# Design review: a minibinder against a Motilimonas cyclic di-GMP-binding protein

The target was a cyclic diguanosine monophosphate-binding protein from Motilimonas. Its site comprised a strand, the helix following it, a nearby loop and part of the N-terminal region.

Target sequence: MSESERRKFSRILYQATAHLVAGEQHWSTNLLDLSLKGALVETPTDWPSEAPSSLQLQFKLGDSDIELNLAVAMCHQHKDHLGLKNISTDIETASHLKRLVQLNIGDESLLNREIDELTHHNQS

Starting minibinder, 66 residues: LPPGLIVTFTEYGVYAVQRLENGNFIFYFGDFNLNFEQSEDEYPTRREAERAAEIAVRALDEYLRR

In silico complex, binder last:
């Protein structure tokens, strides 16, 4: 078992309200799990039969006002779930995602500390 | 990485491209843990930097698998 396999598939259970956006279309959903490569969400109840393959995924970091936004593509559609893969995002969002995945593997209390630091506007 | 860069996810890793003040481009590339390295060369166009970045990301992935 290689270290690279462990690094590539750190997938965490992360449950939060999320939104999918395609142009002017918006859907509310729930995030089910999250990784550095993609996410799994519930299929929105009003999800169209000809669903867009290119989307923005938006969700908040914990209970904070900090919102993460990623360009994603739908790679899997099952009856109740959509599999999304990450396409691009800004470096700040990517850093938050990395931190979130790392902290969820080890300790949720560190996630709360990370949120506190961002709330106090300590950025670089 | 400088603030404001866009991170692009590929099958093999990630990269970001930066336009320099001289008009050339460089790239940063890394694995999915966002451990970035900077390109050794500069490129005259963004497209050339992106193509080089994709090659570098794939090469890094192959190296790390060994």
């Amino acid at each position: 078992m290689s270290e690279s396999e462990r690094r590539k598939f750190s997938r965490i259970l992360y449950q939060a309200t999320a939104h999918l956006v395609a142009g002017e279309q918006h859907w509310s959903t729930n995030l089910l799990d999250l990784s550095l490569k993609g996410a799994l969400v519930e299929t929105p109840t009003d999800w169209p039969s000809e669903a867009p393959s290119s989307l923005q995924l938006q969700f908040k970091l914990g209970d904070s006002d900090i919102e993460l936004n990623l360009a994603v593509a739908m790679c899997h559609q099952h009856k109740d779930h959509l599999g999304l893969k990450n396409i691009s995002t800004d470096i700040e969002t990517a850093s938050h995602l990395k931190r979130l995945v790392q902290l969820n593997i080890g300790d949720e209390s560190l996630l709360n500390r990370e949120i506190d630091e961002l709330t106090h506007h300590n950025q670089s | 990485l400088p603030p404001g860069l866009i991170v692009t996810f590929t099958e093999y890793g990630v990269y970001a491209v930066q336009r320099l003040e001289n008009g050339n481009f460089i790239f940063y590339f890394g694995d999915f843990n966002l451990n970035f390295e900077q390109s050794e060369d500069e490129y005259p166009t963004r497209r050339e930097a992106e193509r080089a970045a994709e090659i570098a990301v794939r090469a890094l992935d192959e190296y790390l698998r060994r």

All structures and binding effects were computed, not measured. Each mutant was made from the best design so far, called the parent, and every mutation was in the binder.

## The loops facing the target helix

The first mutant carried arginine in place of Pro3 and aspartate in place of Asn35, loop residues that had grazed target Ile91 and Lys98, respectively. The predicted effect on binding was favorable. Arg3 only brushed target Ile91 and Glu92, while Asp35 formed a salt bridge with target Lys98. The charge pair may have helped, but neither mutation was tested alone. Both were carried forward.

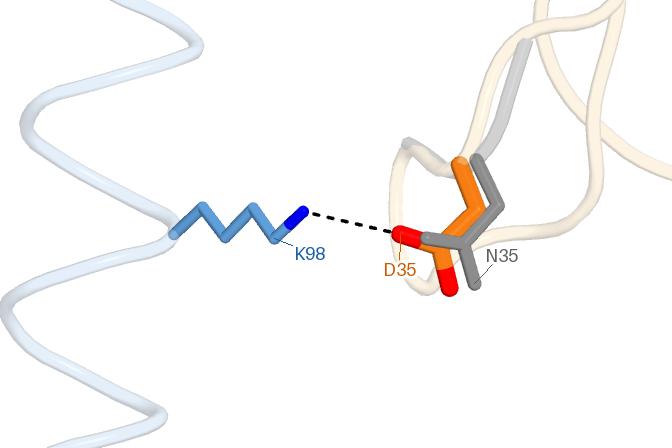
Aspartate in place of Asn35 beside target Lys98, with the old side chain gray, the new one orange and the target's residues blue. Throughout, dashed lines are the polar contacts of just the one model drawn; the text counts only contacts that most of the models share.

Asparagine in place of Phe36 removed a loop ring that lay lightly against target Ile91. In the model, this mutant looked like a worse binder than the parent. Asn36 found no stable partner, binder Asn33 lost its backbone hydrogen bond to target Lys98, and binder Leu34 came away from target Ala94 and Lys98. The ring probably helped hold its loop in position.

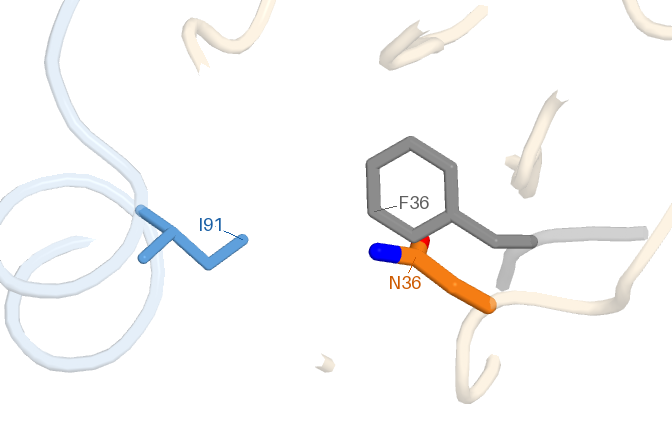
Asparagine in place of Phe36, with target Ile91.

## The paired strand and its flanking loops

Leucine was tried in place of Phe9, which sat in the binder's first strand, lay against target Asn86, Ile87 and Ser88, and shared a backbone hydrogen bond with Ile87. Against the parent, predicted binding was weaker. Leu9 kept the hydrogen bond but packed only against Asn86. Binder Val7 gained contact with target Thr89, and the salt bridge disappeared. Leucine apparently covered the target strand less well than a broad, flat ring.

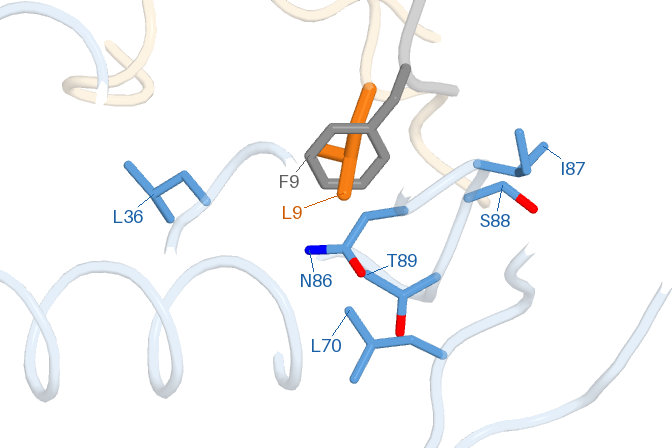
Leucine in place of binder Phe9, with target Leu36, Leu70 and Asn86 through Thr89.

The next mutant combined isoleucine in place of Arg3, serine in place of Glu11 and alanine in place of Phe32, all in loops. Arg3 had skimmed target Ile91 and Glu92, Glu11 had just reached target Lys37, and Phe32 had rested on target Phe9 and Lys37. Computed affinity worsened. Ile3 kept the same glancing contacts, Ser11 had none that lasted, and Ala32 merely brushed target Leu36. Losing the ring was a plausible cause, though not an isolated one.

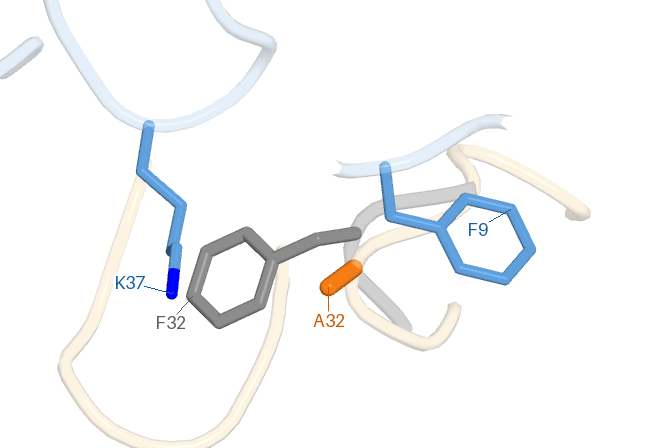
Alanine in place of Phe32, with target Phe9 and Lys37.

Arginine in place of Leu5 came with leucine in place of Phe32 and glutamate in place of Asp61. The backbone of loop residue Leu5 had hydrogen-bonded to that of target Ile91, Phe32 had covered target Phe9 and Lys37, and Asp61, in the binder's helix, had no steady partner. The modelled effect was detrimental. Arg5 kept the backbone bond, Leu32 settled against target Leu36 and Lys37, and Glu61 stayed free. New backbone hydrogen bonds from binder Gly4 and Glu11 to target Glu92 and Lys37, respectively, seemingly did not offset the altered packing and a lost salt bridge.

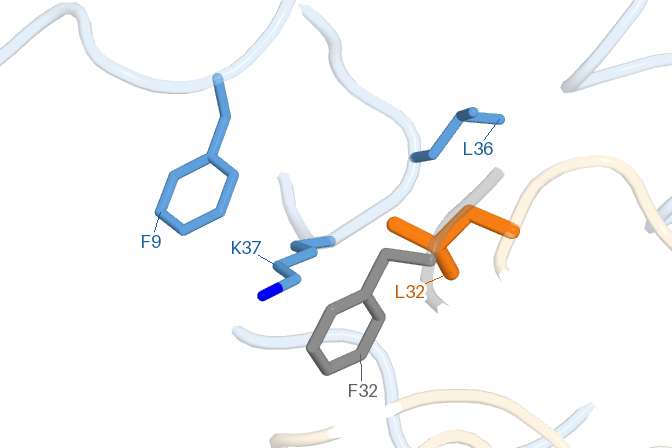
Leucine in place of Phe32, with target Phe9, Leu36 and Lys37.

Isoleucine in place of Gly4, a loop residue grazing target Ile91, was paired with tyrosine in place of the unengaged Asp61. This mutant was predicted to be a far worse binder than the parent. Neither new residue held on to the target, so the contacts did not explain the drop. The loop may have needed glycine's backbone freedom, but the tyrosine could not be ruled out.

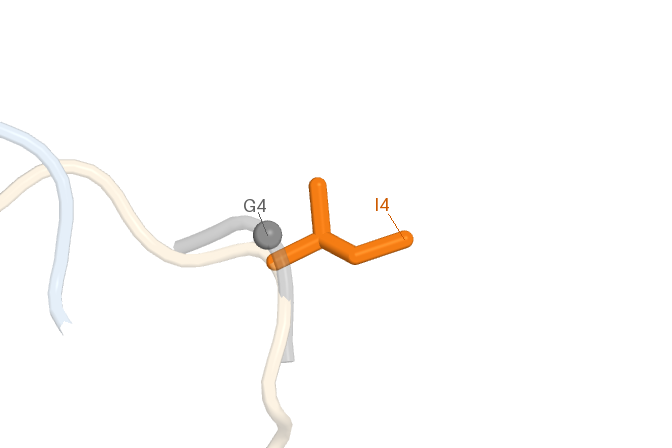
Isoleucine in place of Gly4, with the parent laid onto the mutant's pose and no target residue near enough to draw.

Isoleucine in place of Phe9 and threonine in place of Asp35 changed both the ring over target Asn86 through Ser88 and the partner of target Lys98. Relative to the parent, computed binding was weaker. Ile9 kept the backbone bond to target Ile87 but packed only against Asn86, and Thr35 made no lasting contact, although binder Phe32 gained target Leu36. Reduced strand coverage and the missing charge could both have contributed.

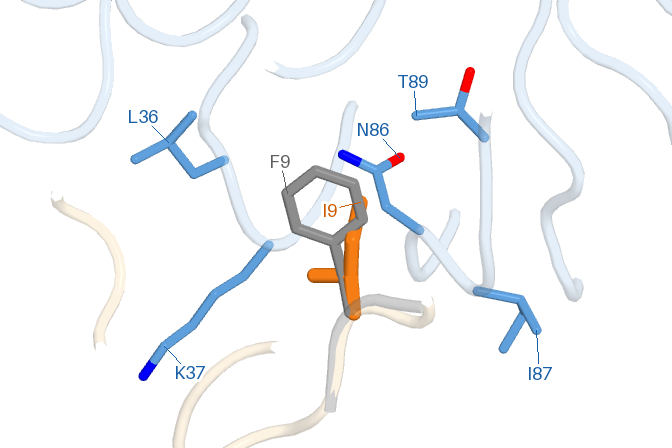
Isoleucine in place of binder Phe9, with the parent superimposed and target Leu36, Lys37, Asn86, Ile87 and Thr89 drawn.

Arginine was put in place of Ile6, a first-strand residue lying against target Thr89 and Asp90. Predicted affinity was maintained, and the parent was kept. Arg6 hydrogen-bonded to target Ser88 and packed against Ser88 and Thr89, which suggested a roughly even exchange of contacts.

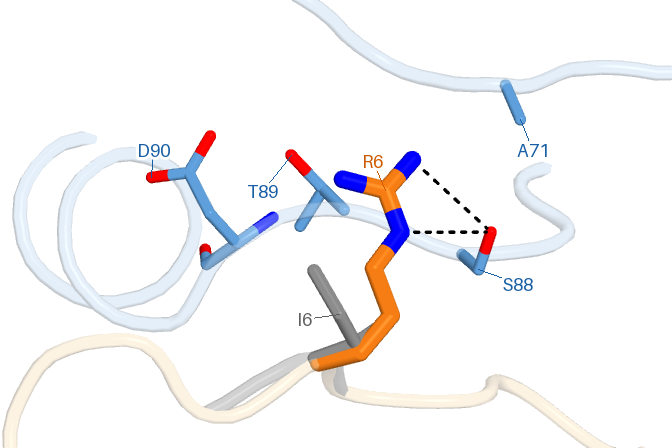
Arginine in place of Ile6, with target Ala71, Ser88, Thr89 and Asp90.

Serine in place of Thr8 trimmed a strand residue in marginal contact with target Ile87 and Ser88. The computed effect was neutral, and the mutation was not retained. Ser8 touched the same residues just as lightly, so threonine's methyl group probably added little.

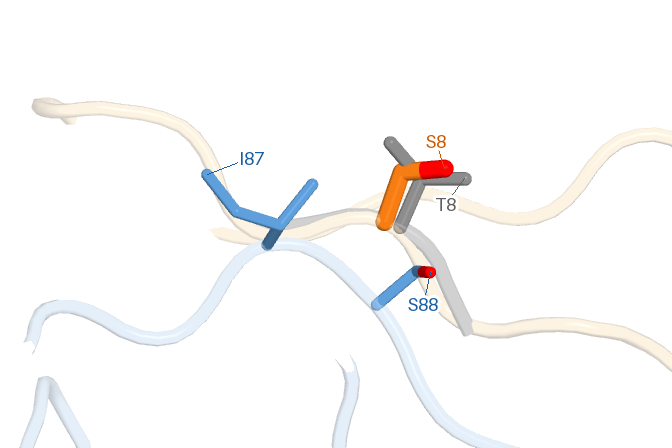
Serine in place of Thr8, with target Ile87 and Ser88.

Arginine in place of Gln18 altered a second-strand position with no stable target contact. The modelled mutant looked like neither a better nor a worse binder, and the parent stayed. Arg18 also failed to engage the target, which likely explained why its charge mattered little.

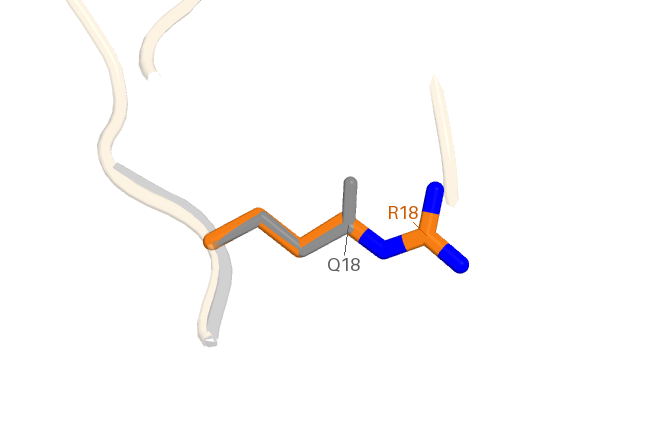
Arginine in place of Gln18, with the parent superimposed and no target residue within drawing range.

## Around target Ile91 and Ala94, and the periphery

One mutant combined threonine in place of Leu5, isoleucine in place of Val7 and glycine in place of Phe32. Leu5 and Val7 had made backbone hydrogen bonds with target Ile91 and Thr89, respectively. Val7 had also nestled against target Ile91 and Ala94, and Phe32 against target Phe9 and Lys37. Compared with the parent, predicted binding was weaker. Thr5 and Ile7 preserved their positions' contacts, and Thr5 added packing against Ile91, but Gly32 only skimmed target Leu36 and Lys98. Binder Leu1 and Ile6 lost their packing against target Ile91 and Thr89, and the salt bridge broke. The absent ring was again a suspect, without proof.

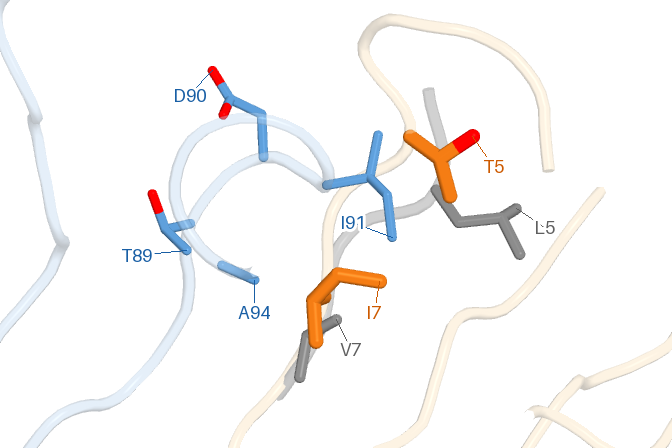
Isoleucine in place of Val7 and threonine in place of Leu5, with target Thr89, Asp90, Ile91 and Ala94.

Phenylalanine in place of Val7, the strand residue against target Ile91 and Ala94, accompanied leucine in place of Phe36, which had grazed Ile91. Modelled affinity worsened sharply. Phe7 kept target Thr89 and Ile91 but lost Ala94, while Leu36 still brushed Ile91. The binder shifted, losing the salt bridge and the backbone bond from its Leu5 to target Ile91. A ring may have been too bulky at position 7, though the change at 36 could also have hurt.

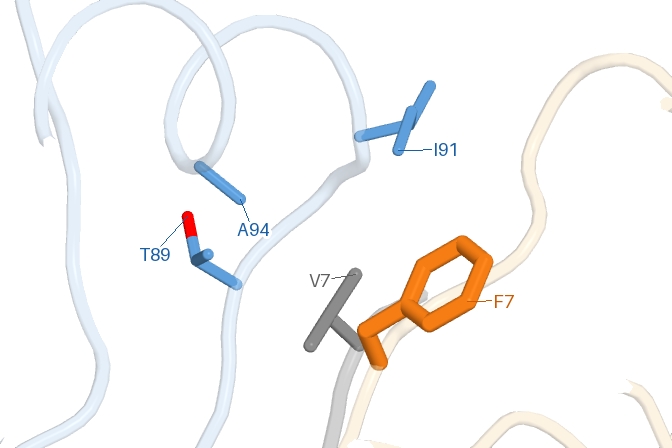
Phenylalanine in place of Val7, with target Thr89, Ile91 and Ala94.

Tryptophan in place of Phe36, at the edge of target Ile91, was combined with lysine in place of Arg65, a helix residue without a steady partner. The predicted effect was neutral, and neither was adopted. Trp36 packed more fully against Ile91, while Lys65 remained free. Either aromatic ring seemed able to support the loop.

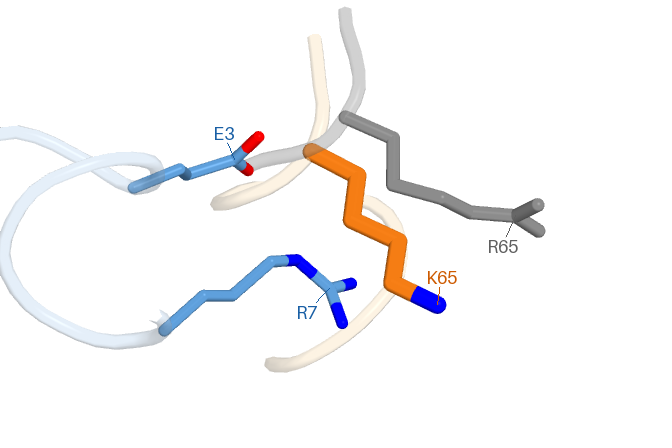
Lysine in place of Arg65, with target Glu3 and Arg7.

Serine in place of Leu34 put a small polar group where the loop had leaned on target Ala94 and Lys98. By prediction, this mutant was a worse binder than the parent. Ser34 made a backbone hydrogen bond to Lys98, but the packing vanished, as did binder Asn33's bond to that lysine. Binder Phe32 moved from target Lys37 to Leu36. A salt bridge from binder Asp61 to target Lys8 and contact between binder Arg65 and target Ser4 apparently could not replace the hydrophobic cover.

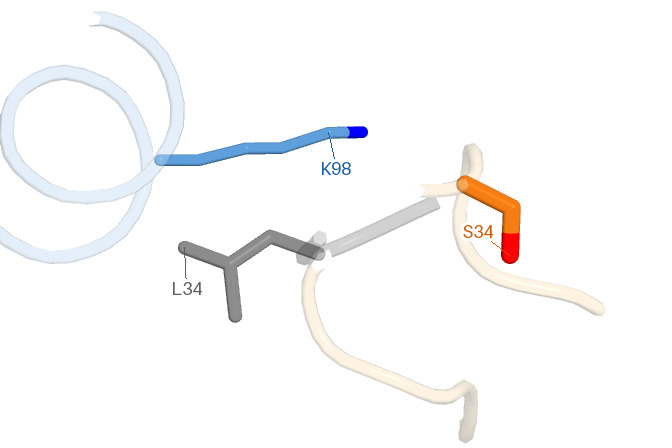
Serine in place of Leu34 beside target Lys98, with the parent superimposed.

Tyrosine was tried in place of Leu64, a helix residue that just reached target Arg6. Against the parent, computed binding was equivalent, so nothing was carried forward. Tyr64 made no persistent contact, suggesting that this peripheral position contributed little.

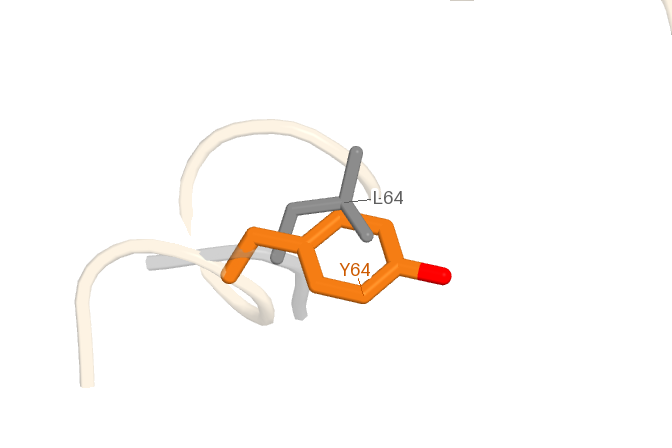
Tyrosine in place of Leu64, with no target residue close enough to show.

Isoleucine in place of Leu5 reshaped the residue whose backbone paired with target Ile91. Predicted affinity improved, and this mutant became the parent. Ile5 kept that bond and added packing against Ile91, while binder Gly4 gained a backbone hydrogen bond to target Glu92. Branching near the backbone probably suited this spot, since threonine had made the same contact. The Asp35 salt bridge was lost, so a gain did not appear to require it.

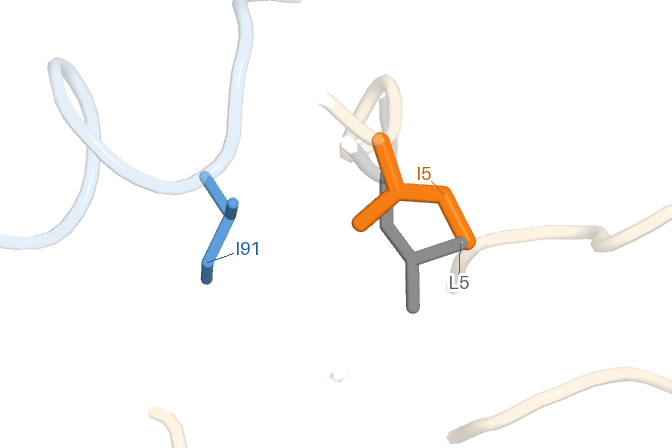
Isoleucine in place of Leu5, with target Ile91.

## Between the target's helix, strand and Leu36 loop

Methionine in place of Leu1, tyrosine in place of Leu34 and glutamate in place of Arg51 came together. The N-terminal Leu1 had rested on target Ile91, Leu34 on target Ala94 and Lys98, and helical Arg51 had no stable contact. The computed effect was favorable, and all three entered the parent. Binder Met1 kept its predecessor's contact and Glu51 stayed free. Tyr34 retained leucine's partners, reached target Leu36 and hydrogen-bonded to its backbone. The salt bridge returned, while binder Phe36 ceased packing against Ile91. Tyrosine's reach and hydroxyl offered the likeliest explanation, although no mutant isolated it.

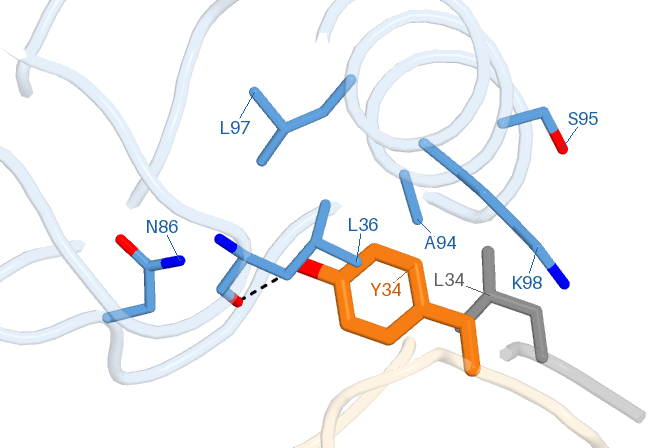
Tyrosine in place of Leu34, with target residues including Leu36, Ala94 and Lys98.

Asparagine in place of Phe9 and alanine in place of Tyr34 replaced the rings lying on target Asn86 through Ser88 and on target Leu36, Ala94 and Lys98. In the model, this mutant looked like a far worse binder than the parent. It could not be placed reliably on the target, so no new contacts could be assigned. Removing two likely anchors at once fitted the earlier losses at each position.

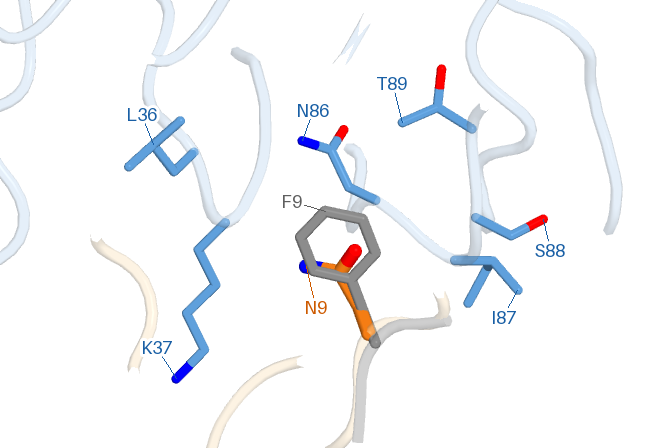
Asparagine in place of binder Phe9, with target Leu36, Lys37 and Asn86 through Thr89.

## The whole interface

The best design carried Met1, Arg3, Ile5, Tyr34, Asp35 and Glu51. It was predicted to bind far better than the starting design, with a confidently modelled interface.

Final sequence: MPRGIIVTFTEYGVYAVQRLENGNFIFYFGDFNYDFEQSEDEYPTRREAEEAAEIAVRALDEYLRR

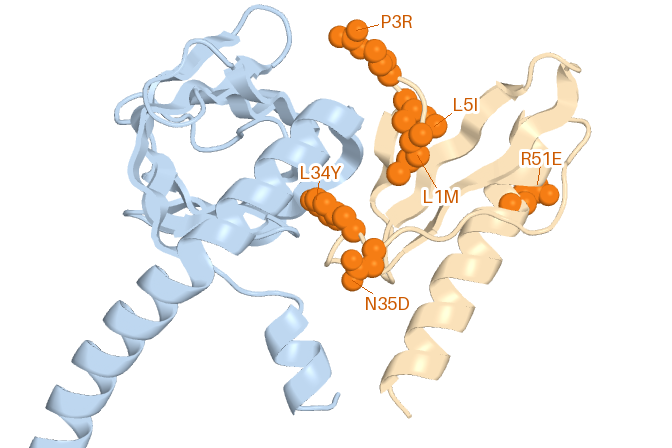
The final complex, with the target pale blue, the binder pale orange and side chains that differ from the start as orange spheres.

The predictions favored backbone pairing of binder positions 5, 7 and 9 with target Ile91, Thr89 and Ile87, using isoleucine at 5, a compact hydrophobe such as valine at 7, and phenylalanine at 9. In the loop, they favored a large side chain at 34, with tyrosine spanning target Leu36, Ala94 and Lys98 in the best design, and an aromatic residue at 36. Phenylalanine at 32 and aspartate at 35, opposite target Lys98, were supported only by combined mutations. Binder positions 6, 8, 18, 64 and 65 tolerated the substitutions tried.

The predictions disfavored aliphatic replacements at binder position 9 and small polar residues at 34 or 36. With less certainty, they also argued against adding bulk at Gly4, placing a ring at 7 or removing the ring at 32.